The target is the tyrosine recombinase XerC from Bacillota, possibly a single domain of it.

Target sequence: MSEVKPLTDYSVVLDFGDYLREKNERDYVLYWTGIYTGRRIGDILPLKVRDIKNKDRICFLESKTNKKADIIIHPELKKIFQKYCEGKSSYEYVFPNNRKPPKPITRVRVWQILNEAAQAFCYTENIGCHTLRKTFGYWLYQNSKDVVAIKELLNQSDISITKRYIGIDQKCKDDLVCQLPFVEK

Starting minibinder: MEKEIRKQLKEYVYEALYKGLFEELEESFDRLLFMAKKTGNKELYEEVKKEAERVDKEYFRRLEEEKNQ

Every structure here is predicted, and every effect comes from comparing computed interfaces rather than from measurement.

## Mutant 1

What happens when L33Q/D56T changes helices 2 and 3 of the binder together?

Result: The mutant comes out far behind in the prediction, with no reliable placement on the target. Binder L33 lay against the target's W111, while binder D56 formed a salt bridge and a backbone hydrogen bond with target R107. Glutamine is more polar than leucine and threonine lacks aspartate's charge, so either replacement could be responsible. The starting design remains the incumbent, the best so far.

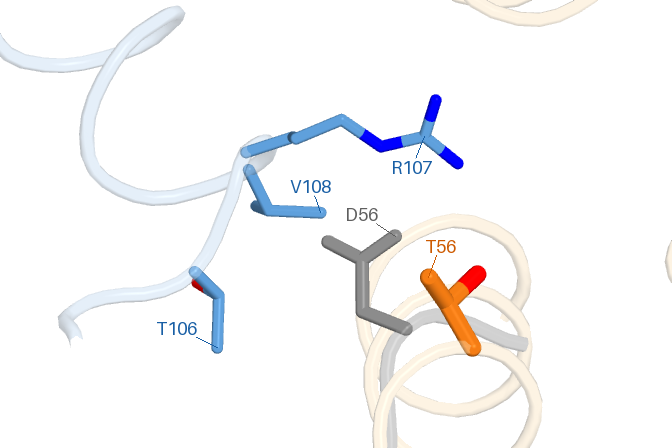
D56T laid onto the earlier pose near target T106, R107 and V108, with the old side chain gray, the new one orange and target residues blue. The close-ups each come from a single predicted structure, whose polar contacts are dashed; the text follows the consensus of the predictions, so the two can differ.

## Mutant 2

How does A52R, in helix 3, fare?

Result: The calculation strongly disfavors it and finds no trustworthy binding position. The binder's alanine only grazed target V108. A long, positive arginine may be hard to accommodate beside that valine and the equally positive target R107.

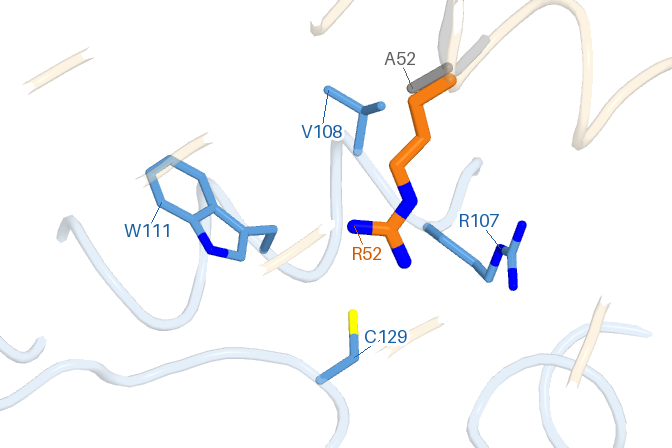
A52R laid onto the earlier pose, near target R107, V108 and W111.

## Mutant 3

What does an aromatic ring do in helix 2, with L33F?

Result: The prediction is about level, so leucine stays. Phenylalanine keeps the contact with target W111 and also reaches target V108, but binder D30 loses touch with W111. The site seems to accept a larger hydrophobic group without rewarding it.

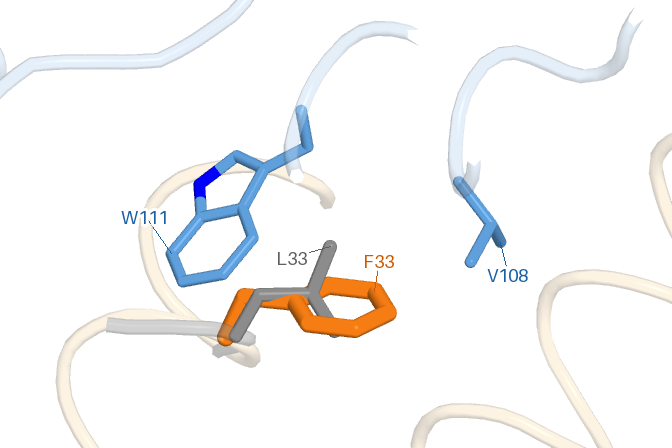
L33F beside target V108 and W111.

## Mutant 4

And what does removing a ring do in helix 3, with Y45L?

Result: It makes little difference to the calculation, and the incumbent stands. The tyrosine rested against target W111, whereas leucine makes no consistent contact. Binder F29 now meets W111, which may compensate.

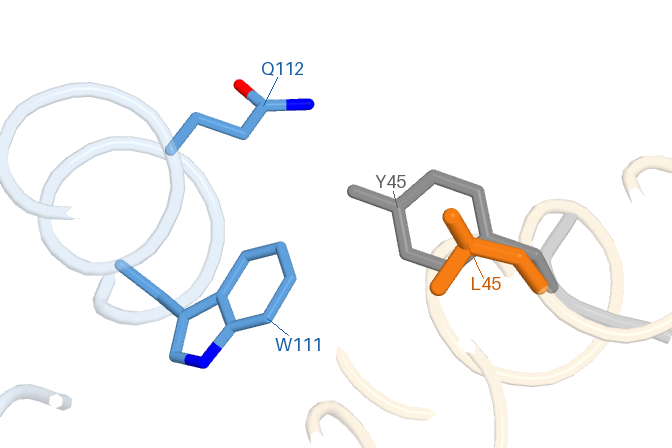
Y45L near target W111 and Q112.

## Mutant 5

What if Y45F keeps that ring and removes only its hydroxyl?

Result: Mutant and incumbent are roughly tied in the prediction. Phenylalanine touches target W111 as tyrosine did. Taken with Y45L, this suggests that neither the hydroxyl nor the ring is essential here. Y45 is retained.

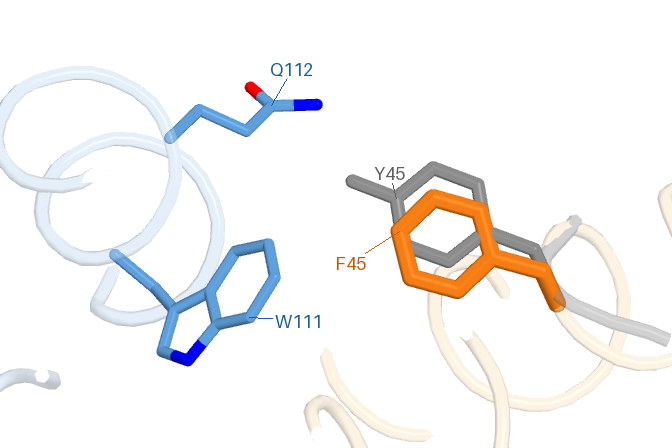
Y45F near target W111 and Q112.

## Mutant 6

How does V55E, a new negative charge in helix 3, compare?

Result: It comes out behind in the prediction. Valine and glutamate both merely brush target R107, and no salt bridge forms. The contacts do not explain the loss, but a nearby opposite charge is evidently not enough.

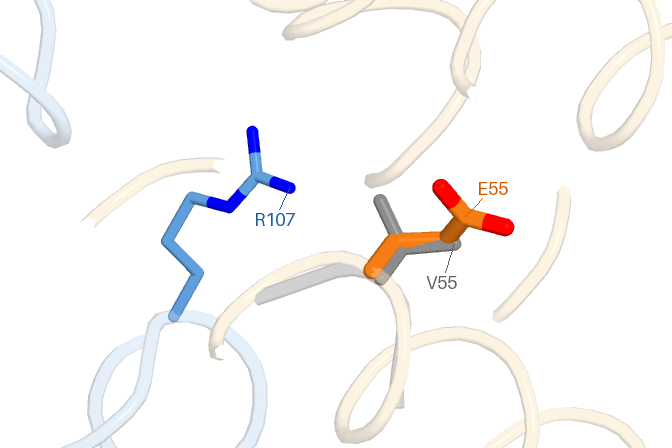
V55E near target R107.

## Mutant 7

What follows from reversing a charge in helix 2 with E26R?

Result: The mutant is heavily disfavored by the calculation, which cannot place it with confidence. Binder E26 sat among target R40, I41, C129 and H130, hydrogen bonding to the I41 backbone and to H130. Arginine cannot accept hydrogen bonds as a carboxylate does, and would probably be repelled by R40.

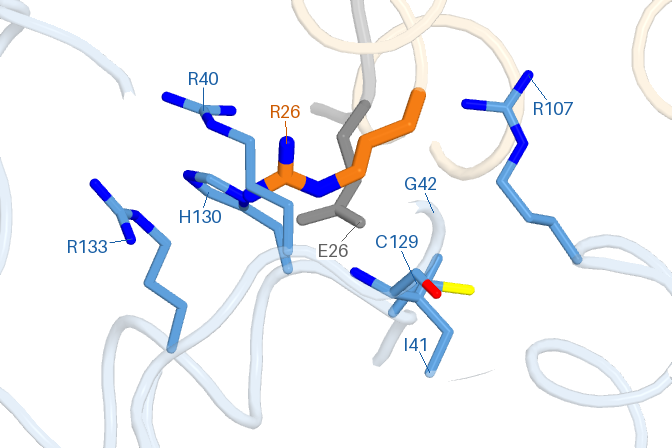
E26R laid onto the earlier pose, among target R40, I41, C129 and H130.

## Mutant 8

What about E23L, in the loop before helix 2?

Result: E23L comes out ahead in the prediction and becomes the incumbent. The binder's glutamate lay close to target D43, which is also negative. Leucine keeps the backbone hydrogen bond to target R40 and settles against R40, G42 and D43. The likely benefit is that a repulsion gives way to a close fit.

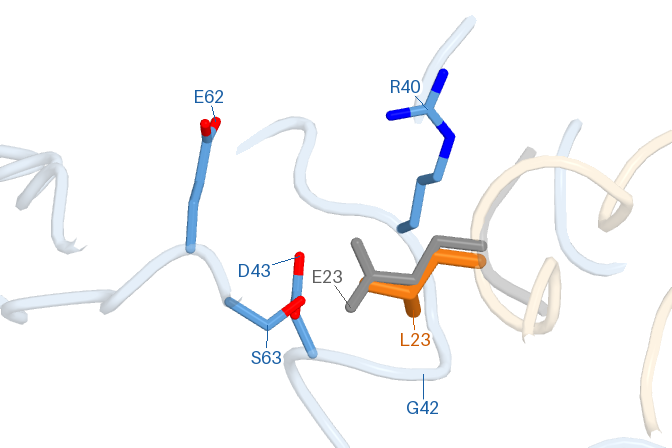
E23L beside target R40, G42 and D43.

## Mutant 9

With L23 in place, how does E26Q/K49D perform?

Result: It falls far behind in the prediction, and no dependable pose emerges. Glutamine keeps the shape of binder E26 but removes its charge near target R40 and H130. Aspartate replaces the long binder lysine that lay against target V108. E26R makes position 26 a suspect, but the two effects cannot be separated.

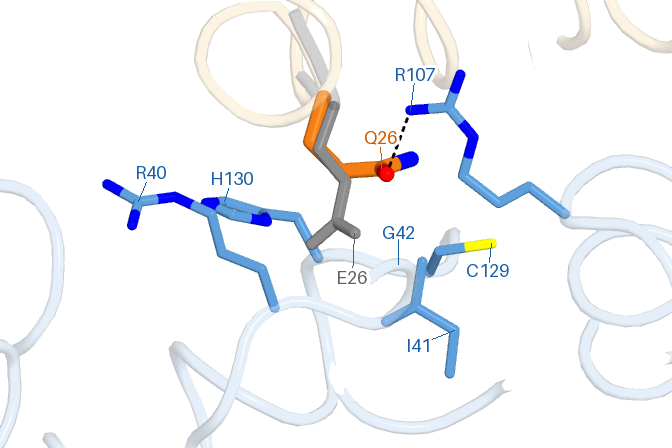
E26Q near target R40, I41 and H130.

## Mutant 10

What comes of shortening an acid in helix 3 with E53D?

Result: The calculation favors it, making this the new incumbent. Both acids hydrogen bond to target T106 and touch T106 and V108. Nearby, binder K57 gains contact with T106 and binder L33 with V108, while some hydrogen bonds elsewhere disappear. The helix may sit a little differently, but the contacts give no clear reason for the gain.

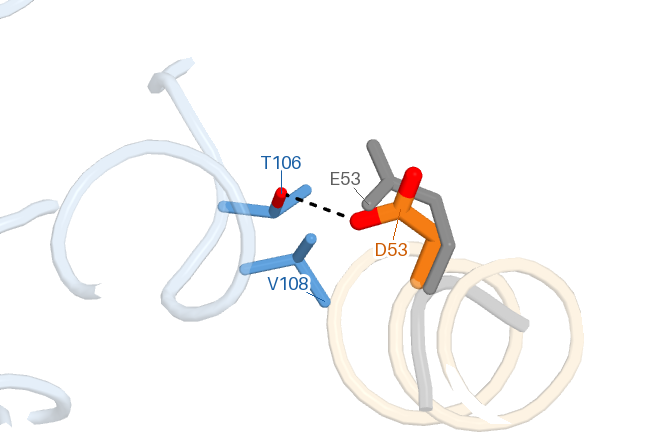
E53D beside target T106 and V108.

## Mutant 11

Where does A52I/K57Y, with both replacements in helix 3, leave the design?

Result: The pair comes out ahead in the prediction and is carried forward. Isoleucine lies against target R107 and V108, where alanine scarcely reached. Tyrosine keeps the lysine's contact with target T106, adds target K103 and removes a positive charge near target R99.

Better filling and less repulsion are both plausible, and neither replacement can take the credit alone. The contrast with A52R suggests that position 52 has room for a compact hydrophobic group.

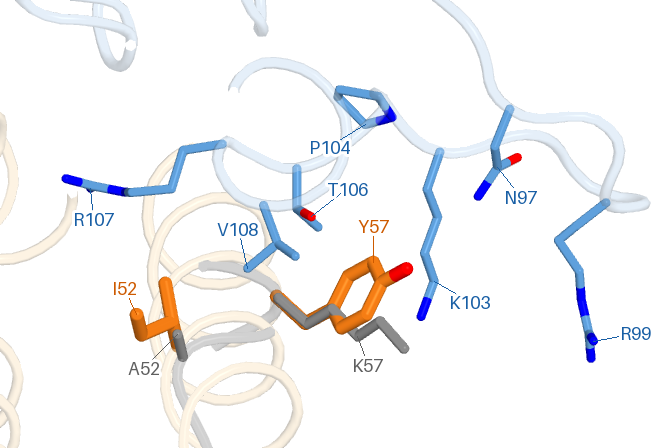
A52I/K57Y near target R99, K103, T106, R107 and V108.

## Mutant 12

What happens if D53E now restores the original glutamate?

Result: The prediction hardly moves, and D53 stays. Glutamate still touches target T106 and V108, though the hydrogen bond to T106 is lost. Aspartate's earlier advantage may therefore depend on its neighbors, since positions 52 and 57 have changed in between.

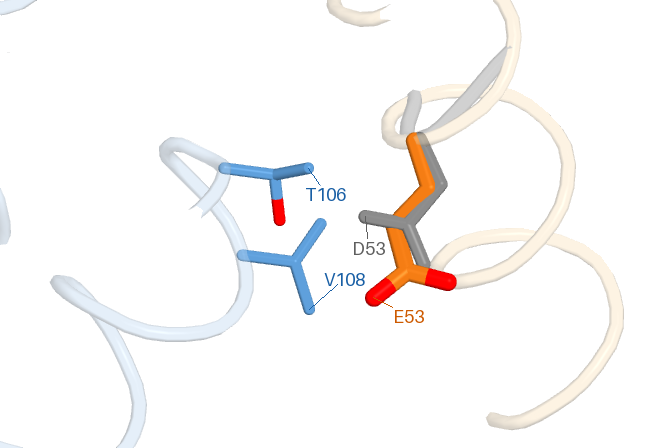
D53E beside target T106 and V108.

## Mutant 13

How does L33M, a flexible side chain in helix 2, compare?

Result: It is disfavored by the calculation. Methionine touches target V108 and W111, just as leucine does in the incumbent. Elsewhere, binder F22 and E27 lose hydrogen bonds to target R107 and V4, although binder Y12 gains one to R107. Perhaps methionine holds this patch less firmly than leucine or phenylalanine.

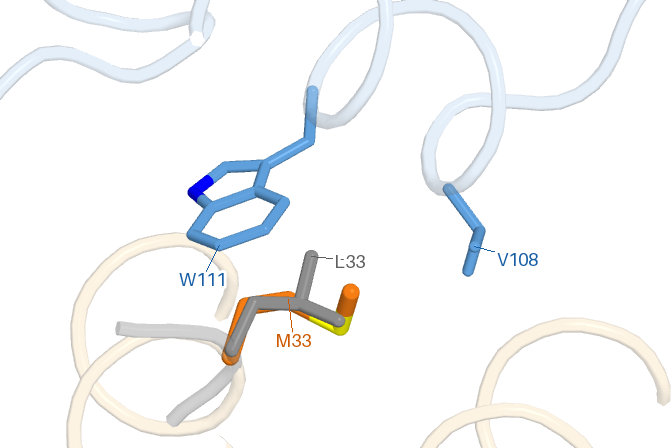
L33M beside target V108 and W111.

## Mutant 14

What does the bulky replacement K49W do in helix 3?

Result: It comes out well behind the incumbent in the prediction, a large loss. Tryptophan touches target V108 as lysine did, but binder I52 loses contact with target R107, and binder D56 with target T106. The rigid ring may push helix 3 out of its seat.

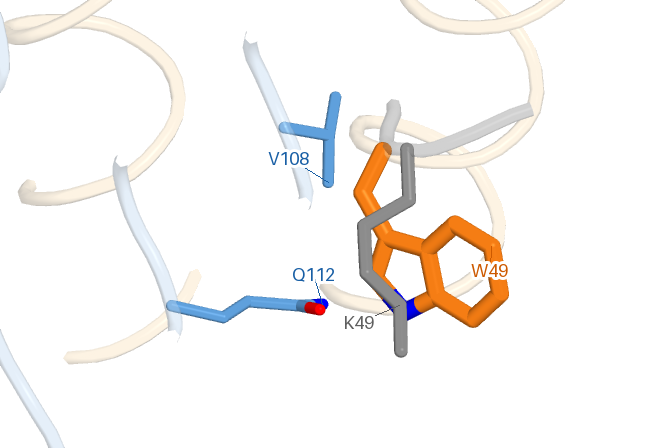
K49W near target V108 and Q112.

## Mutant 15

How does helix 2 respond to E27K/F34L?

Result: The calculation disfavors the pair by a wide margin. Binder E27 formed a salt bridge with target K134 and hydrogen bonded to the backbone of target V4. Lysine loses both, keeping only the contact with target H130. Leucine at 34 still meets target N126 and adds target S2 and W111. The charge reversal looks the likelier cause, though it is not tested alone.

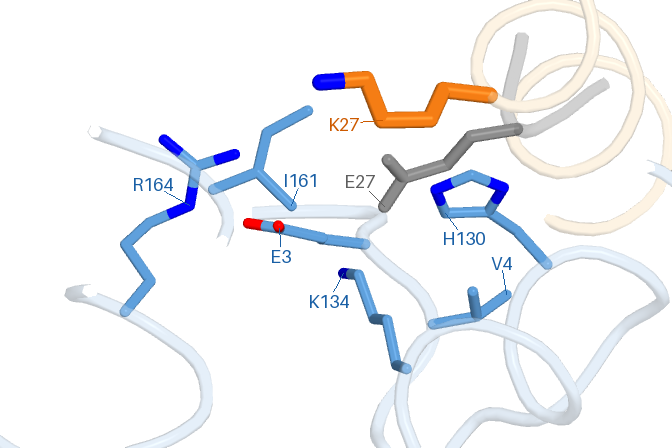
E27K near target V4, H130 and K134.

## Mutant 16

What happens when L23Q/F60K alters the loop and helix 3 together?

Result: This mutant lands far behind in the prediction, without a credible docked arrangement. Binder L23 fitted against target R40, G42 and D43, and binder F60 covered target L45, P46 and P104. Both replacements trade hydrophobic side chains for polar ones, and lysine seems especially ill suited to that nonpolar patch. Their separate shares are unknown.

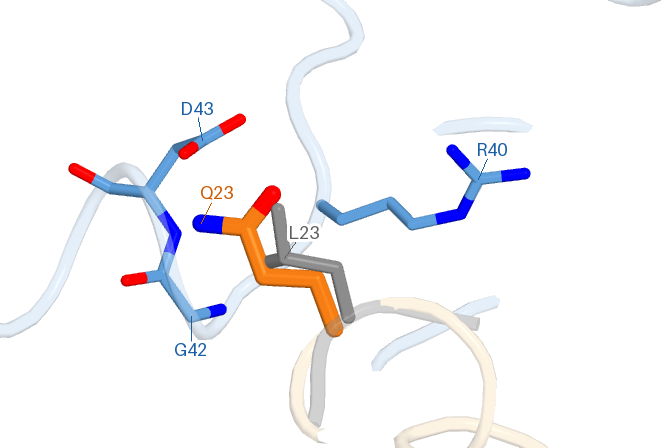
L23Q laid onto the earlier pose, near target R40, G42 and D43.

## Mutant 17

What does F34I do on its own in helix 2?

Result: The calculation has no real preference, so F34 stays. Isoleucine keeps the contact with target N126 and adds target W111, while binder D30 loses its W111 contact. The ring appears dispensable, which supports suspecting E27K in mutant 15, although isoleucine is not leucine.

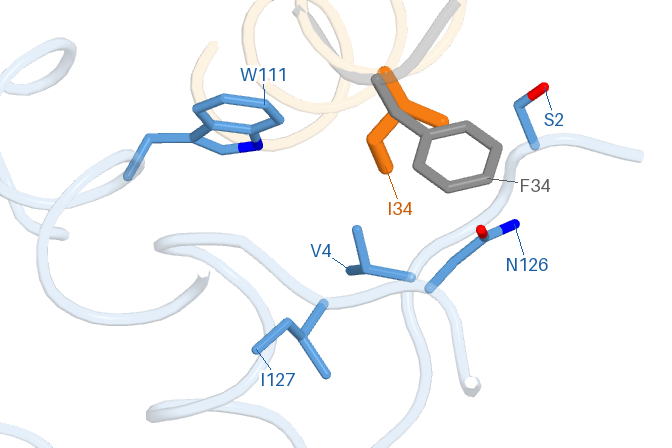
F34I near target W111 and N126.

## The best design

The best overall is mutant 11, which carries E23L/A52I/E53D/K57Y. It comes out far ahead of the starting design in the prediction, with a confidently modelled interface.

Final sequence: MEKEIRKQLKEYVYEALYKGLFLELEESFDRLLFMAKKTGNKELYEEVKKEIDRVDYEYFRRLEEEKNQ

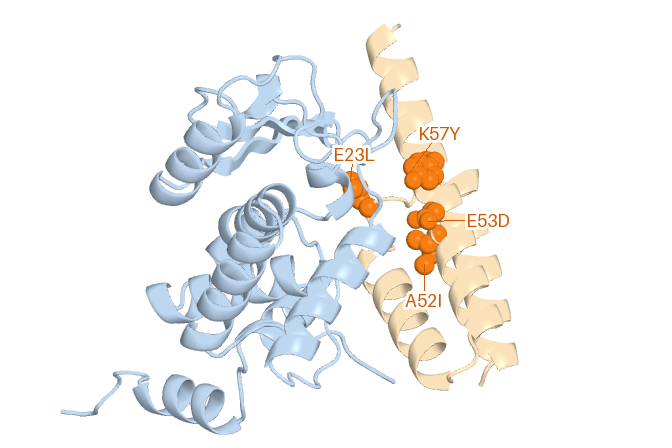
The whole final complex, with the target pale blue, the binder pale orange and side chains that differ from the start as orange spheres.

## What this target wants

The predictions favor acidic binder residues facing the target's basic side chains and backbone. Binder E26 sits by target R40, I41 and H130, binder E27 pairs with target K134, and binder D56 with target R107. Every mutant altering one of these falls far behind, although only E26R does so as a single replacement. Binder D30 hydrogen bonds to the backbone of target C129 and H130, but is untested.

Around these acids, the predictions favor well-fitted, uncharged side chains. The clearest case is binder L23, in place of an acid beside target D43. Binder I52 against target V108 and Y57 by target K103 are favored as a pair, and binder F60 covers the patch at target L45 and P46. Position 33 takes leucine or phenylalanine against target W111, and position 53 an acid by target T106, with aspartate favored in one setting. Positions 34 and 45 tolerate the hydrophobic alternatives tried singly.

The calculations argue against arginine at binder positions 26 and 52, tryptophan at 49, methionine at 33 and glutamate at 55. Extra bulk or an extra contact is not enough for better predicted binding, as the side chain must also suit the charge and space around it.